Interviewer: The target here is the small subunit of exodeoxyribonuclease 7 from Burkholderiales, and the binder is a 94-residue minibinder. The two starting sequences come first.
Target sequence: MPAKRSAEKKSSSPSDEPASYEAAQAELQALAQAMESGQLPLSEMLDGYRRASVLLRYCHAQLDAVEQQILQLDGGDLKPWAAE
Starting binder sequence: LRRLRRAHRRYGIDFNVRAARAIVAAALREGVDERGLRRLKREIKRQLREVGVGGELGDAVAEAVEMVFREPDRPDEVLERRLARGWRAYVENQ

Here is the predicted structure of the unmutated complex.
């Protein structure tokens, strides 16, 4: 049986992985605003922080990959190969 | 470039400073005391371990929370220094 119209197209699994670094940043900003609003009980604050930690890890990995590419292009000429 | 590295480090540290302050504010509103602080720190470290960012970063976050709990006016720079060490250790271990 094919899935009905219940399938989401764009944000079907935002909790799994953000669509991009910019999407993760936007979600992080929303979480920060919610946490700083003073309106969340502590339990929800911790839930939000758990999600934020996942997003920060994702952003770190994305930036690390980009920085590695930039460092390789910048020294694309690469600093002397240190294979040894 | 170096702009990307500075932005990356600064964003993560700044976020964790803000988060630590927000968590403490919520804890104080709910009347968390010394026993509650210990449980909060343990829970933070446990949650961070579960999502793969425990260890030294988790310890740094828990310490930042305690620092703000005990002295809410503590300067951001003190928190930033502590968090920067945890963050650096995390990055180096990945």
């Amino acid at each position: 049986m094919p899935a009905k119209r219940s399938a989401e197209k764009k944000s079907s699994s935002p909790s799994d992985e953000p669509a991009s670094y910019e999407a993760a940043q936007a979600e992080l900003q929303a979480l920060a605003q919610a946490m700083e609003s003073g309106q969340l009980p502590l339990s929800e604050m911790l839930d939000g922080y758990r999600r934020a930690s996942v997003l920060l890890r994702y952003c770190h990995a994305q930036l690390d990959a980009v920085e590695q590419q930039i460092l390789q292009l910048d020294g694309g000429d690469l600093k002397p190969w240190a294979a040894e | 470039l170096r702009r990307l590295r500075r932005a990356h480090r600064r964003y993560g540290i700044d976020f964790n400073v803000r988060a630590a302050r927000a968590i403490v504010a919520a804890a104080l509103r709910e009347g968390v005391d010394e026993r509650g602080l210990r449980r909060l720190k343990r829970e933070i470290k446990r949650q961070l371990r579960e999502v793969g960012v425990g260890g030294e970063l988790g310890d740094a976050v828990a310490e930042a929370v305690e620092m703000v709990f005990r002295e809410p006016d503590r300067p951001d720079e003190v928190l930033e220094r502590r968090l920067a060490r945890g963050w650096r250790a995390y990055v180096e271990n990945q």
Where does the binder sit?

Designer: On a mostly helical surface. The target offers a greasy strip that includes Leu28, Ala32, Met35, Leu42, Met45, Leu46, Tyr49, Leu56 and Leu63, with charged residues such as Glu36, Arg50, Arg57 and Glu67 around it. The binder's helix 1 covers much of that strip, and helices 2, 3 and 4 add contacts around Tyr49, Arg50 and His60. Both the structures and the outcomes are computer predictions, taken from how a model rates the interface, and nothing here is measured.

Interviewer: Start with p.Ala27Ile, in the binder's helix 1. Does this swap reduce the binder's affinity for the target?

Designer: Yes, the predicted drop is large, so the starting design stays the current lead. Ala27 only grazes target Leu42, and Ile27 packs against it properly. But the neighbouring binder residue Ile23 loses target Met45, Leu46 and Tyr49. The larger side chain probably disturbs a tight fit, and one better contact doesn't repay that.

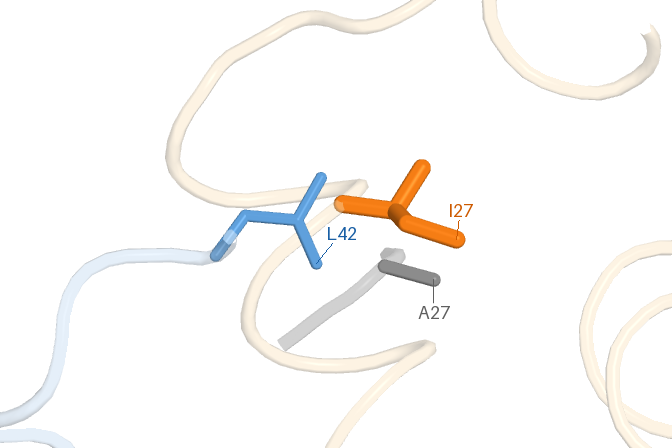
Binder p.Ala27Ile beside target Leu42, with the old side chain in gray, the new one in orange and the target in blue. Here and below, any dashes link polar atoms that lie close in one sampled model; the description keeps to bonds found in a majority of the models.

Interviewer: Next is p.Arg29His, near the end of the same helix. Were the binder to carry it, how would it fare against the current lead?

Designer: Likely on par, so the lead doesn't change. Arg29 lies against target Gly38, and its side chain hydrogen-bonds to the backbone of Leu40. His29 keeps no steady contact with the target. Since losing all of that costs nothing in the prediction, the arginine's contacts at this loop probably contribute little.

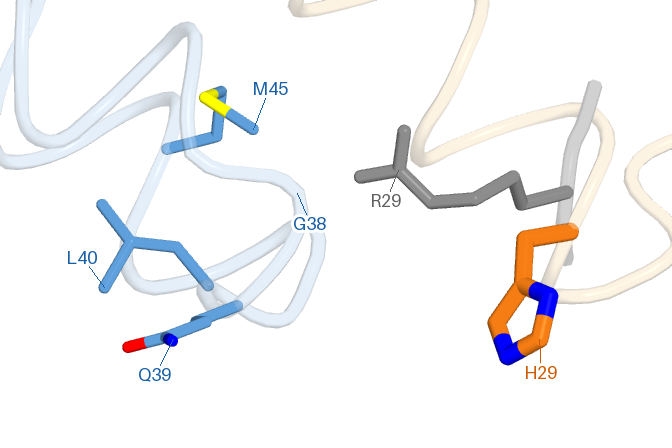
Binder p.Arg29His near target Gly38, Gln39, Leu40 and Met45.

Interviewer: Then p.Tyr90Trp, in helix 4. Explain how it changes binding.

Designer: It is predicted to boost binding by a large margin, and it becomes the current lead. Tyr90 barely reaches target Arg57 and His60, whereas Trp90 packs on both. Binder Trp87 gives up its own contact with His60 in the process. A likely reason is size: the bigger aromatic ring covers more of this patch.

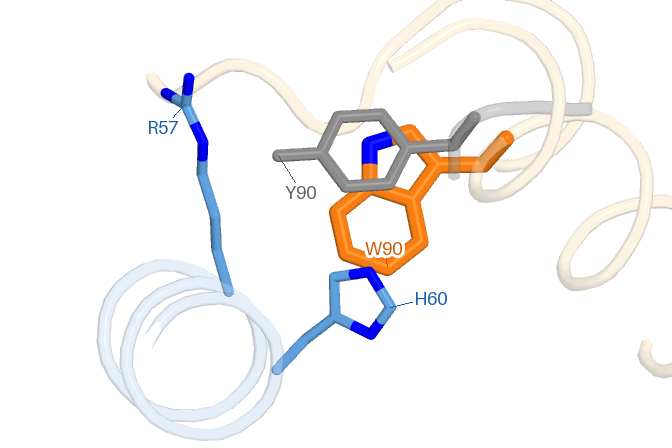
Binder p.Tyr90Trp beside target Arg57 and His60.

Interviewer: Back to position 27, this time with p.Ala27Tyr. Is that a gain-of-affinity substitution?

Designer: No, the model expects a large loss of affinity, and the lead with Trp90 stands. In that lead Ala27 packs on target Leu42, but Tyr27 hardly meets it. Ile23 again loses Met45 and Leu46, though it keeps Tyr49 this time. Isoleucine and tyrosine differ in shape and polarity, but both are larger than alanine, so the likely problem is a lack of room.

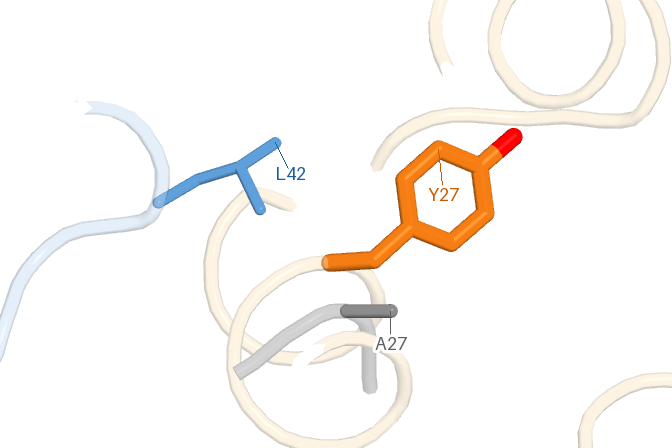
Binder p.Ala27Tyr beside target Leu42.

Interviewer: Now a pair, p.His8Tyr in helix 1 with p.Trp90Leu in helix 4. Do they reduce the binder's affinity together?

Designer: Yes, by a large predicted margin, and neither is kept. Tyr8 still hydrogen-bonds to the backbone of target Leu56 and packs on Cys59, His60 and Leu63, but it no longer packs on Leu56. Leu90 holds on to His60 and loses Arg57. The smaller, non-aromatic leucine probably covers that patch less well, but the pair can't show how much of the loss belongs to each swap.

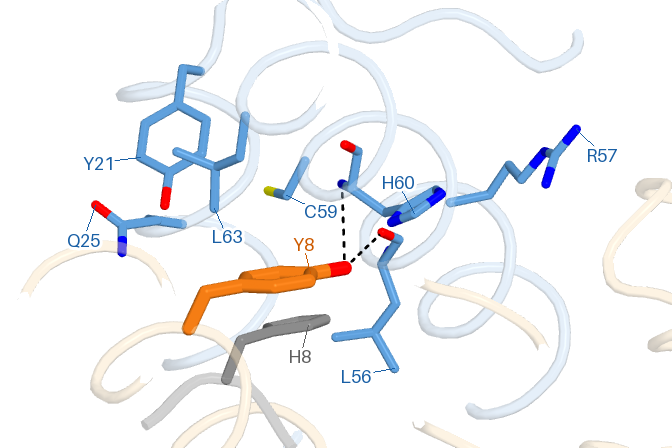
Binder p.His8Tyr near target Tyr21, Gln25, Leu56, Arg57, Cys59, His60 and Leu63.

Interviewer: Another pair, both in helix 1: p.Leu4Trp and p.Asn16Trp. How would a binder carrying them fare against the current lead?

Designer: Likely on par, so the lead stays. Trp4 keeps target Leu63 and adds Tyr21. Asn16 packs on target Tyr49 and hydrogen-bonds to it, while Trp16 loses the hydrogen bond, still packs on Tyr49 and adds Leu56. Elsewhere, binder Leu1 loses Val66 and Tyr11 loses Leu56. Gains and losses may simply cancel, and the pair can't separate the two positions.

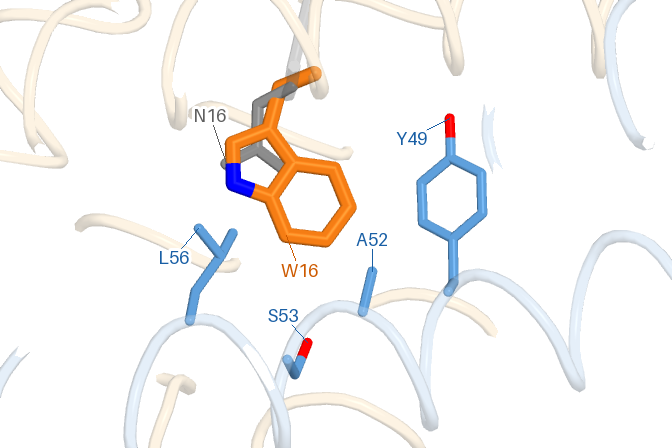
Binder p.Asn16Trp near target Tyr49, Ala52, Ser53 and Leu56.

Interviewer: What about p.Leu4Ala with p.Arg5Leu, side by side near the start of helix 1? How do they change binding?

Designer: They are predicted to erode it, plainly though not drastically, and the lead is unchanged. Ala4 barely touches target Leu63, where Leu4 packs. Arg5 forms salt bridges with target Asp64 and Glu67. Leu5 still packs on Leu63 and Glu67 but, being uncharged, can't make those bridges. Either loss could matter.

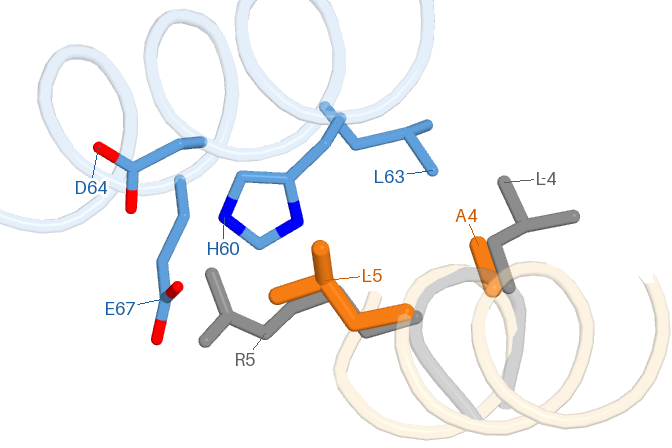
Binder p.Leu4Ala and p.Arg5Leu near target His60, Leu63, Asp64 and Glu67.

Interviewer: In helix 2 there is p.Gln47Arg. Is it a gain-of-affinity substitution?

Designer: No, predicted affinity falls, and Gln47 stays. Gln47 packs on target Arg50. Arg47 packs there too, adds Leu46 and forms a salt bridge with the target's own Asp47. It also brings a second positive charge close to Arg50, and that repulsion is a plausible cost. Binder Ile23 loses Tyr49 as well.

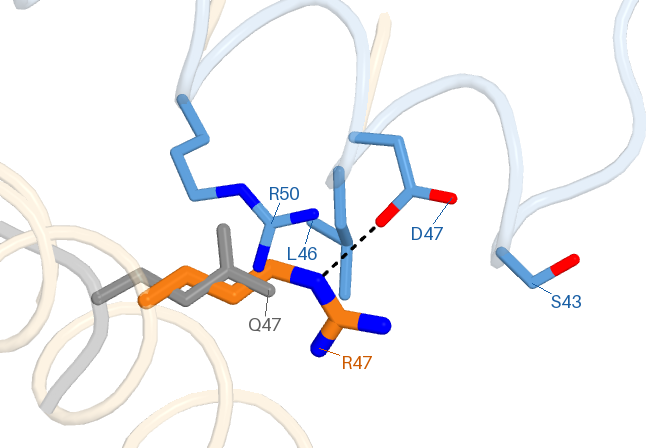
Binder p.Gln47Arg near target Ser43, Leu46, Asp47 and Arg50.

Interviewer: Here p.Arg5Leu comes alone, with Leu4 left in place. Does it reduce affinity by itself?

Designer: Yes, the model predicts a plain drop, and Arg5 is retained. Leu5 keeps the packing on target Leu63 and Glu67, and the only listed change is the loss of the salt bridges to Asp64 and Glu67. So a purely greasy side chain seems a poor match for this acidic spot. It also means the earlier pair needs no contribution from p.Leu4Ala to come out worse.

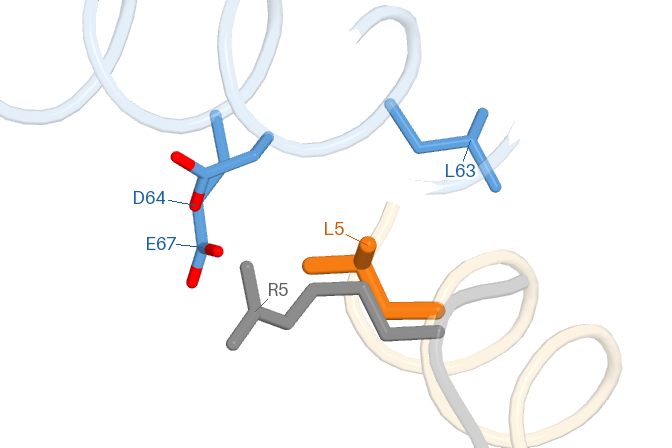
Binder p.Arg5Leu beside target Leu63, Asp64 and Glu67.

Interviewer: Next is p.Leu48Ile in helix 2, a swap between two side chains of the same size. How would it fare against the current lead?

Designer: Likely much worse, so Leu48 stays. The contacts don't account for a drop that large. Ile48 still packs on target Tyr49, binder Val51 gains Ser53, and Ile23 loses Leu46. Isoleucine carries its bulk closer to the backbone, so shape may be the issue, but that is a tentative reading.

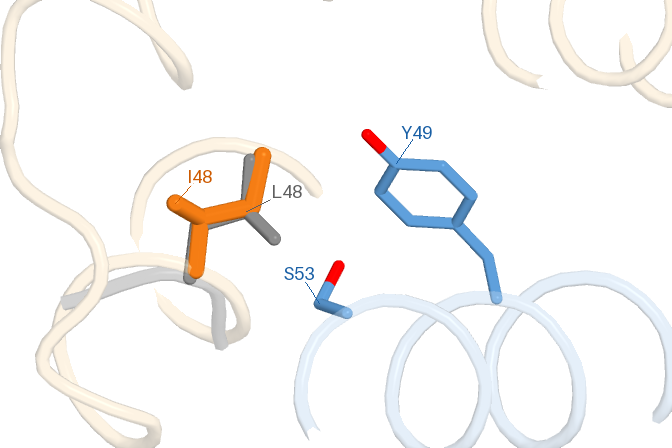
Binder p.Leu48Ile beside target Tyr49 and Ser53.

Interviewer: The same position comes up again in p.Arg29Lys with p.Leu48Glu. What do they do to binding?

Designer: They are expected to erode it, by a plain margin, and neither is carried forward. On paper Glu48 looks rich: it packs on target Tyr49, hydrogen-bonds to Tyr49 and Ser53, and forms a salt bridge with Arg57. Yet binder Asn16 loses both its packing and its hydrogen bond to Tyr49. Lys29 barely touches Gly38. Charge at a greasy position may cost more than the new polar contacts return, though the two swaps aren't separated.

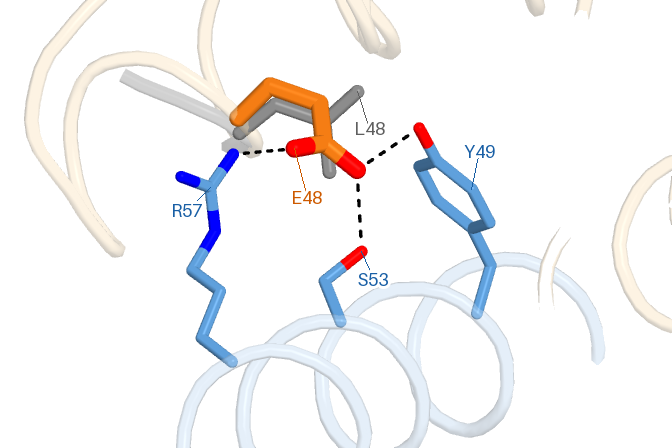
Binder p.Leu48Glu near target Tyr49, Ser53 and Arg57.

Interviewer: Then p.Arg5Gln in helix 1 with p.Gln47Leu in helix 2. Is that pair a gain in affinity?

Designer: Yes, predicted affinity improves plainly, and both swaps join Trp90 in the new current lead. Gln5 gives up the salt bridges to target Asp64 and Glu67, but it packs on Leu63 and hydrogen-bonds to Glu67. Leu47 keeps Arg50 and adds Leu46 and Tyr49. A greasy side chain plausibly suits those neighbours, but the credit belongs to the pair, since neither swap is tried alone.

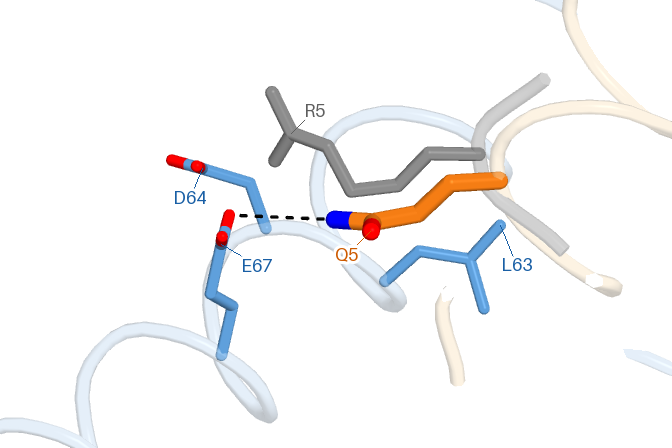
Binder p.Arg5Gln beside target Leu63, Asp64 and Glu67.

Interviewer: With that lead, p.Arg29Thr and p.Leu48Ile go in together. Do they reduce affinity?

Designer: Yes, by a large predicted margin, and the lead holds. Thr29 has no steady contact with the target. Ile48 packs on Tyr49 just as Leu48 does, and binder Phe15 loses Leu56. The result echoes p.Leu48Ile alone, so position 48 is the likelier culprit, but p.Arg29Thr has no test of its own.

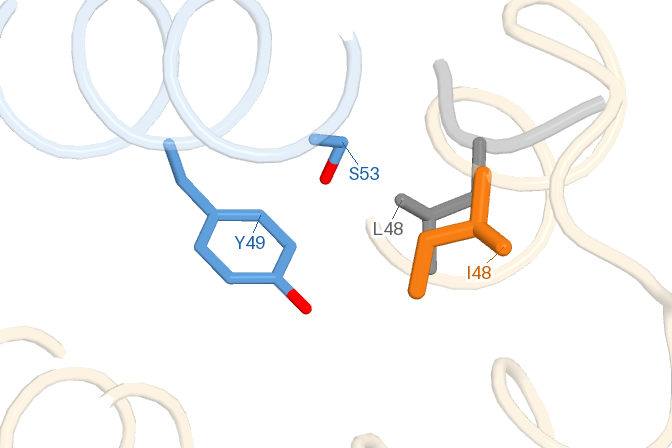
Binder p.Leu48Ile, here paired with p.Arg29Thr, beside target Tyr49 and Ser53.

Interviewer: And p.His8Leu with p.Leu47Arg? How would that binder compare with the current lead?

Designer: Likely much worse, so His8 and Leu47 stay. Leu8 packs on target Cys59, His60 and Leu63 but loses both the packing on Leu56 and the hydrogen bond to its backbone, which leucine's side chain can't make. Arg47 regains the salt bridge to target Asp47, sits near the like-charged Arg50 and loses Tyr49. Both changes look unfavourable, and their shares can't be told apart.

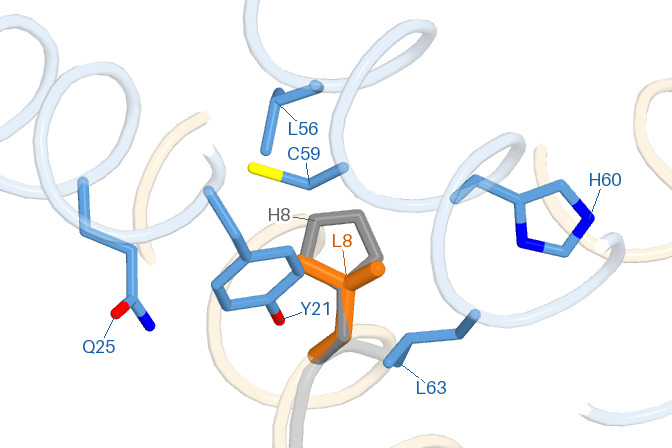
Binder p.His8Leu near target Tyr21, Gln25, Leu56, Cys59, His60 and Leu63.

Interviewer: Two more in helix 1, p.Arg6His and p.Asn16Phe. What do they do to binding, briefly?

Designer: They are predicted to erode it badly, and the lead is unchanged. Position 6 has no steady target contact before or after. Phe16 loses the hydrogen bond to target Tyr49, keeps packing on it and adds Leu56. Around it, binder Tyr11 and Phe15 lose Leu56, and Leu47 loses Tyr49. The missing hydrogen bond can't be the whole story, because the pair with p.Asn16Trp loses it too and comes out level.

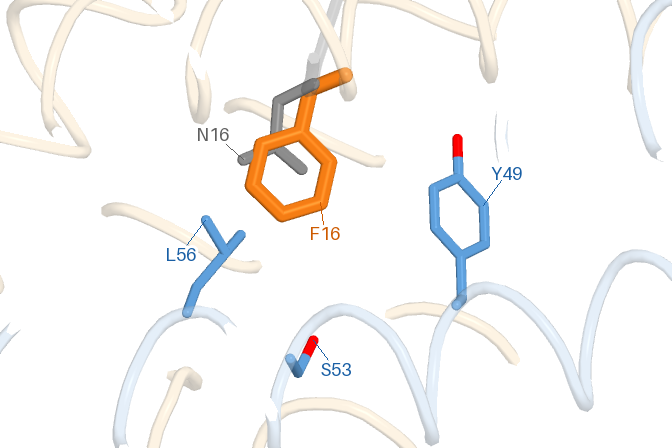
Binder p.Asn16Phe near target Tyr49, Ser53 and Leu56.

Interviewer: And p.Glu43Lys, in helix 2: is it a gain-of-affinity substitution?

Designer: No, predicted affinity is essentially unchanged, and Glu43 remains. Glu43 barely meets target Leu46, while Lys43 packs on it. That extra contact, even with the charge reversed, seems to count for little here.

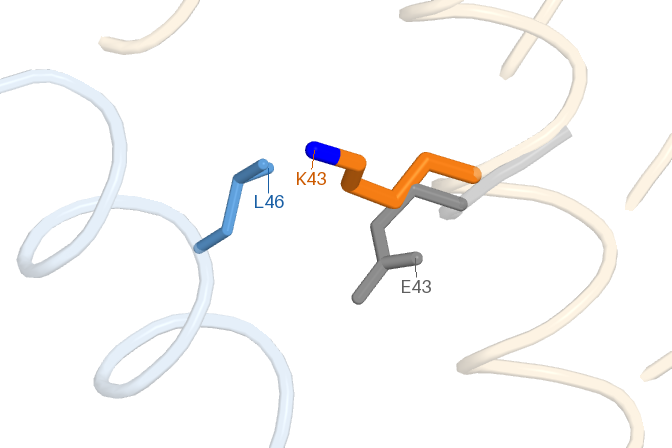
Binder p.Glu43Lys beside target Leu46.

Interviewer: Which design ends up as the best?

Designer: The one carrying p.Arg5Gln, p.Gln47Leu and p.Tyr90Trp. It is predicted to bind far better than the starting design, and the model is confident in its interface.
Final binder sequence: LRRLQRAHRRYGIDFNVRAARAIVAAALREGVDERGLRRLKREIKRLLREVGVGGELGDAVAEAVEMVFREPDRPDEVLERRLARGWRAWVENQ

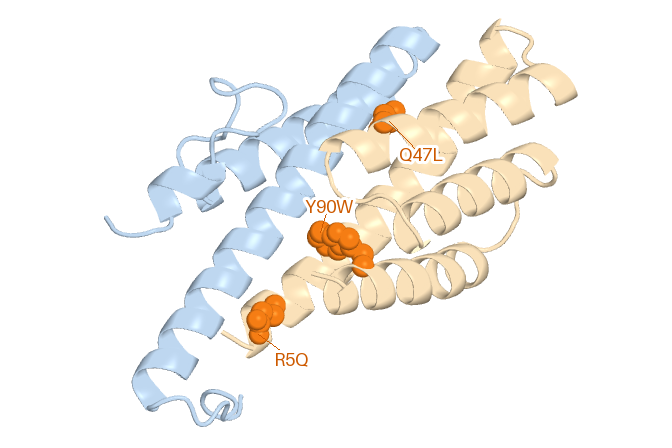
The whole complex, target in pale blue and binder in pale orange, with Gln5, Leu47 and Trp90 as orange spheres.

Interviewer: So what does this target want from a binder?

Designer: The predictions favor a greasy, closely fitted helix 1 along the target's strip, with Tyr11, Phe15, Ala19, Ala22, Ile23 and Ala26 in place. Position 27 wants to stay small, since both larger side chains tried there cost a lot. Position 90 favors a broad aromatic: tryptophan over Arg57 and His60 is the clearest single gain.

Position 48 favors leucine. Isoleucine alone does badly, and glutamate does no better than a loss, though it is tried only alongside another swap. At position 47, arginine near target Arg50 is best avoided, while leucine looks good as part of a pair. Position 5 wants a polar side chain that can reach Glu67; arginine and glutamine both do, and leucine falls short. His8 is worth keeping, with some doubt, as its replacements are tried only in pairs. The same caution covers Asn16, where the tryptophan pair is level and the phenylalanine pair is much worse.

Position 29 looks tolerant, at least to histidine, and so does position 43 to lysine. The broader lesson is that a new contact isn't a gain in itself: several of these swaps add one and are still predicted to bind worse, often while neighbouring side chains lose theirs.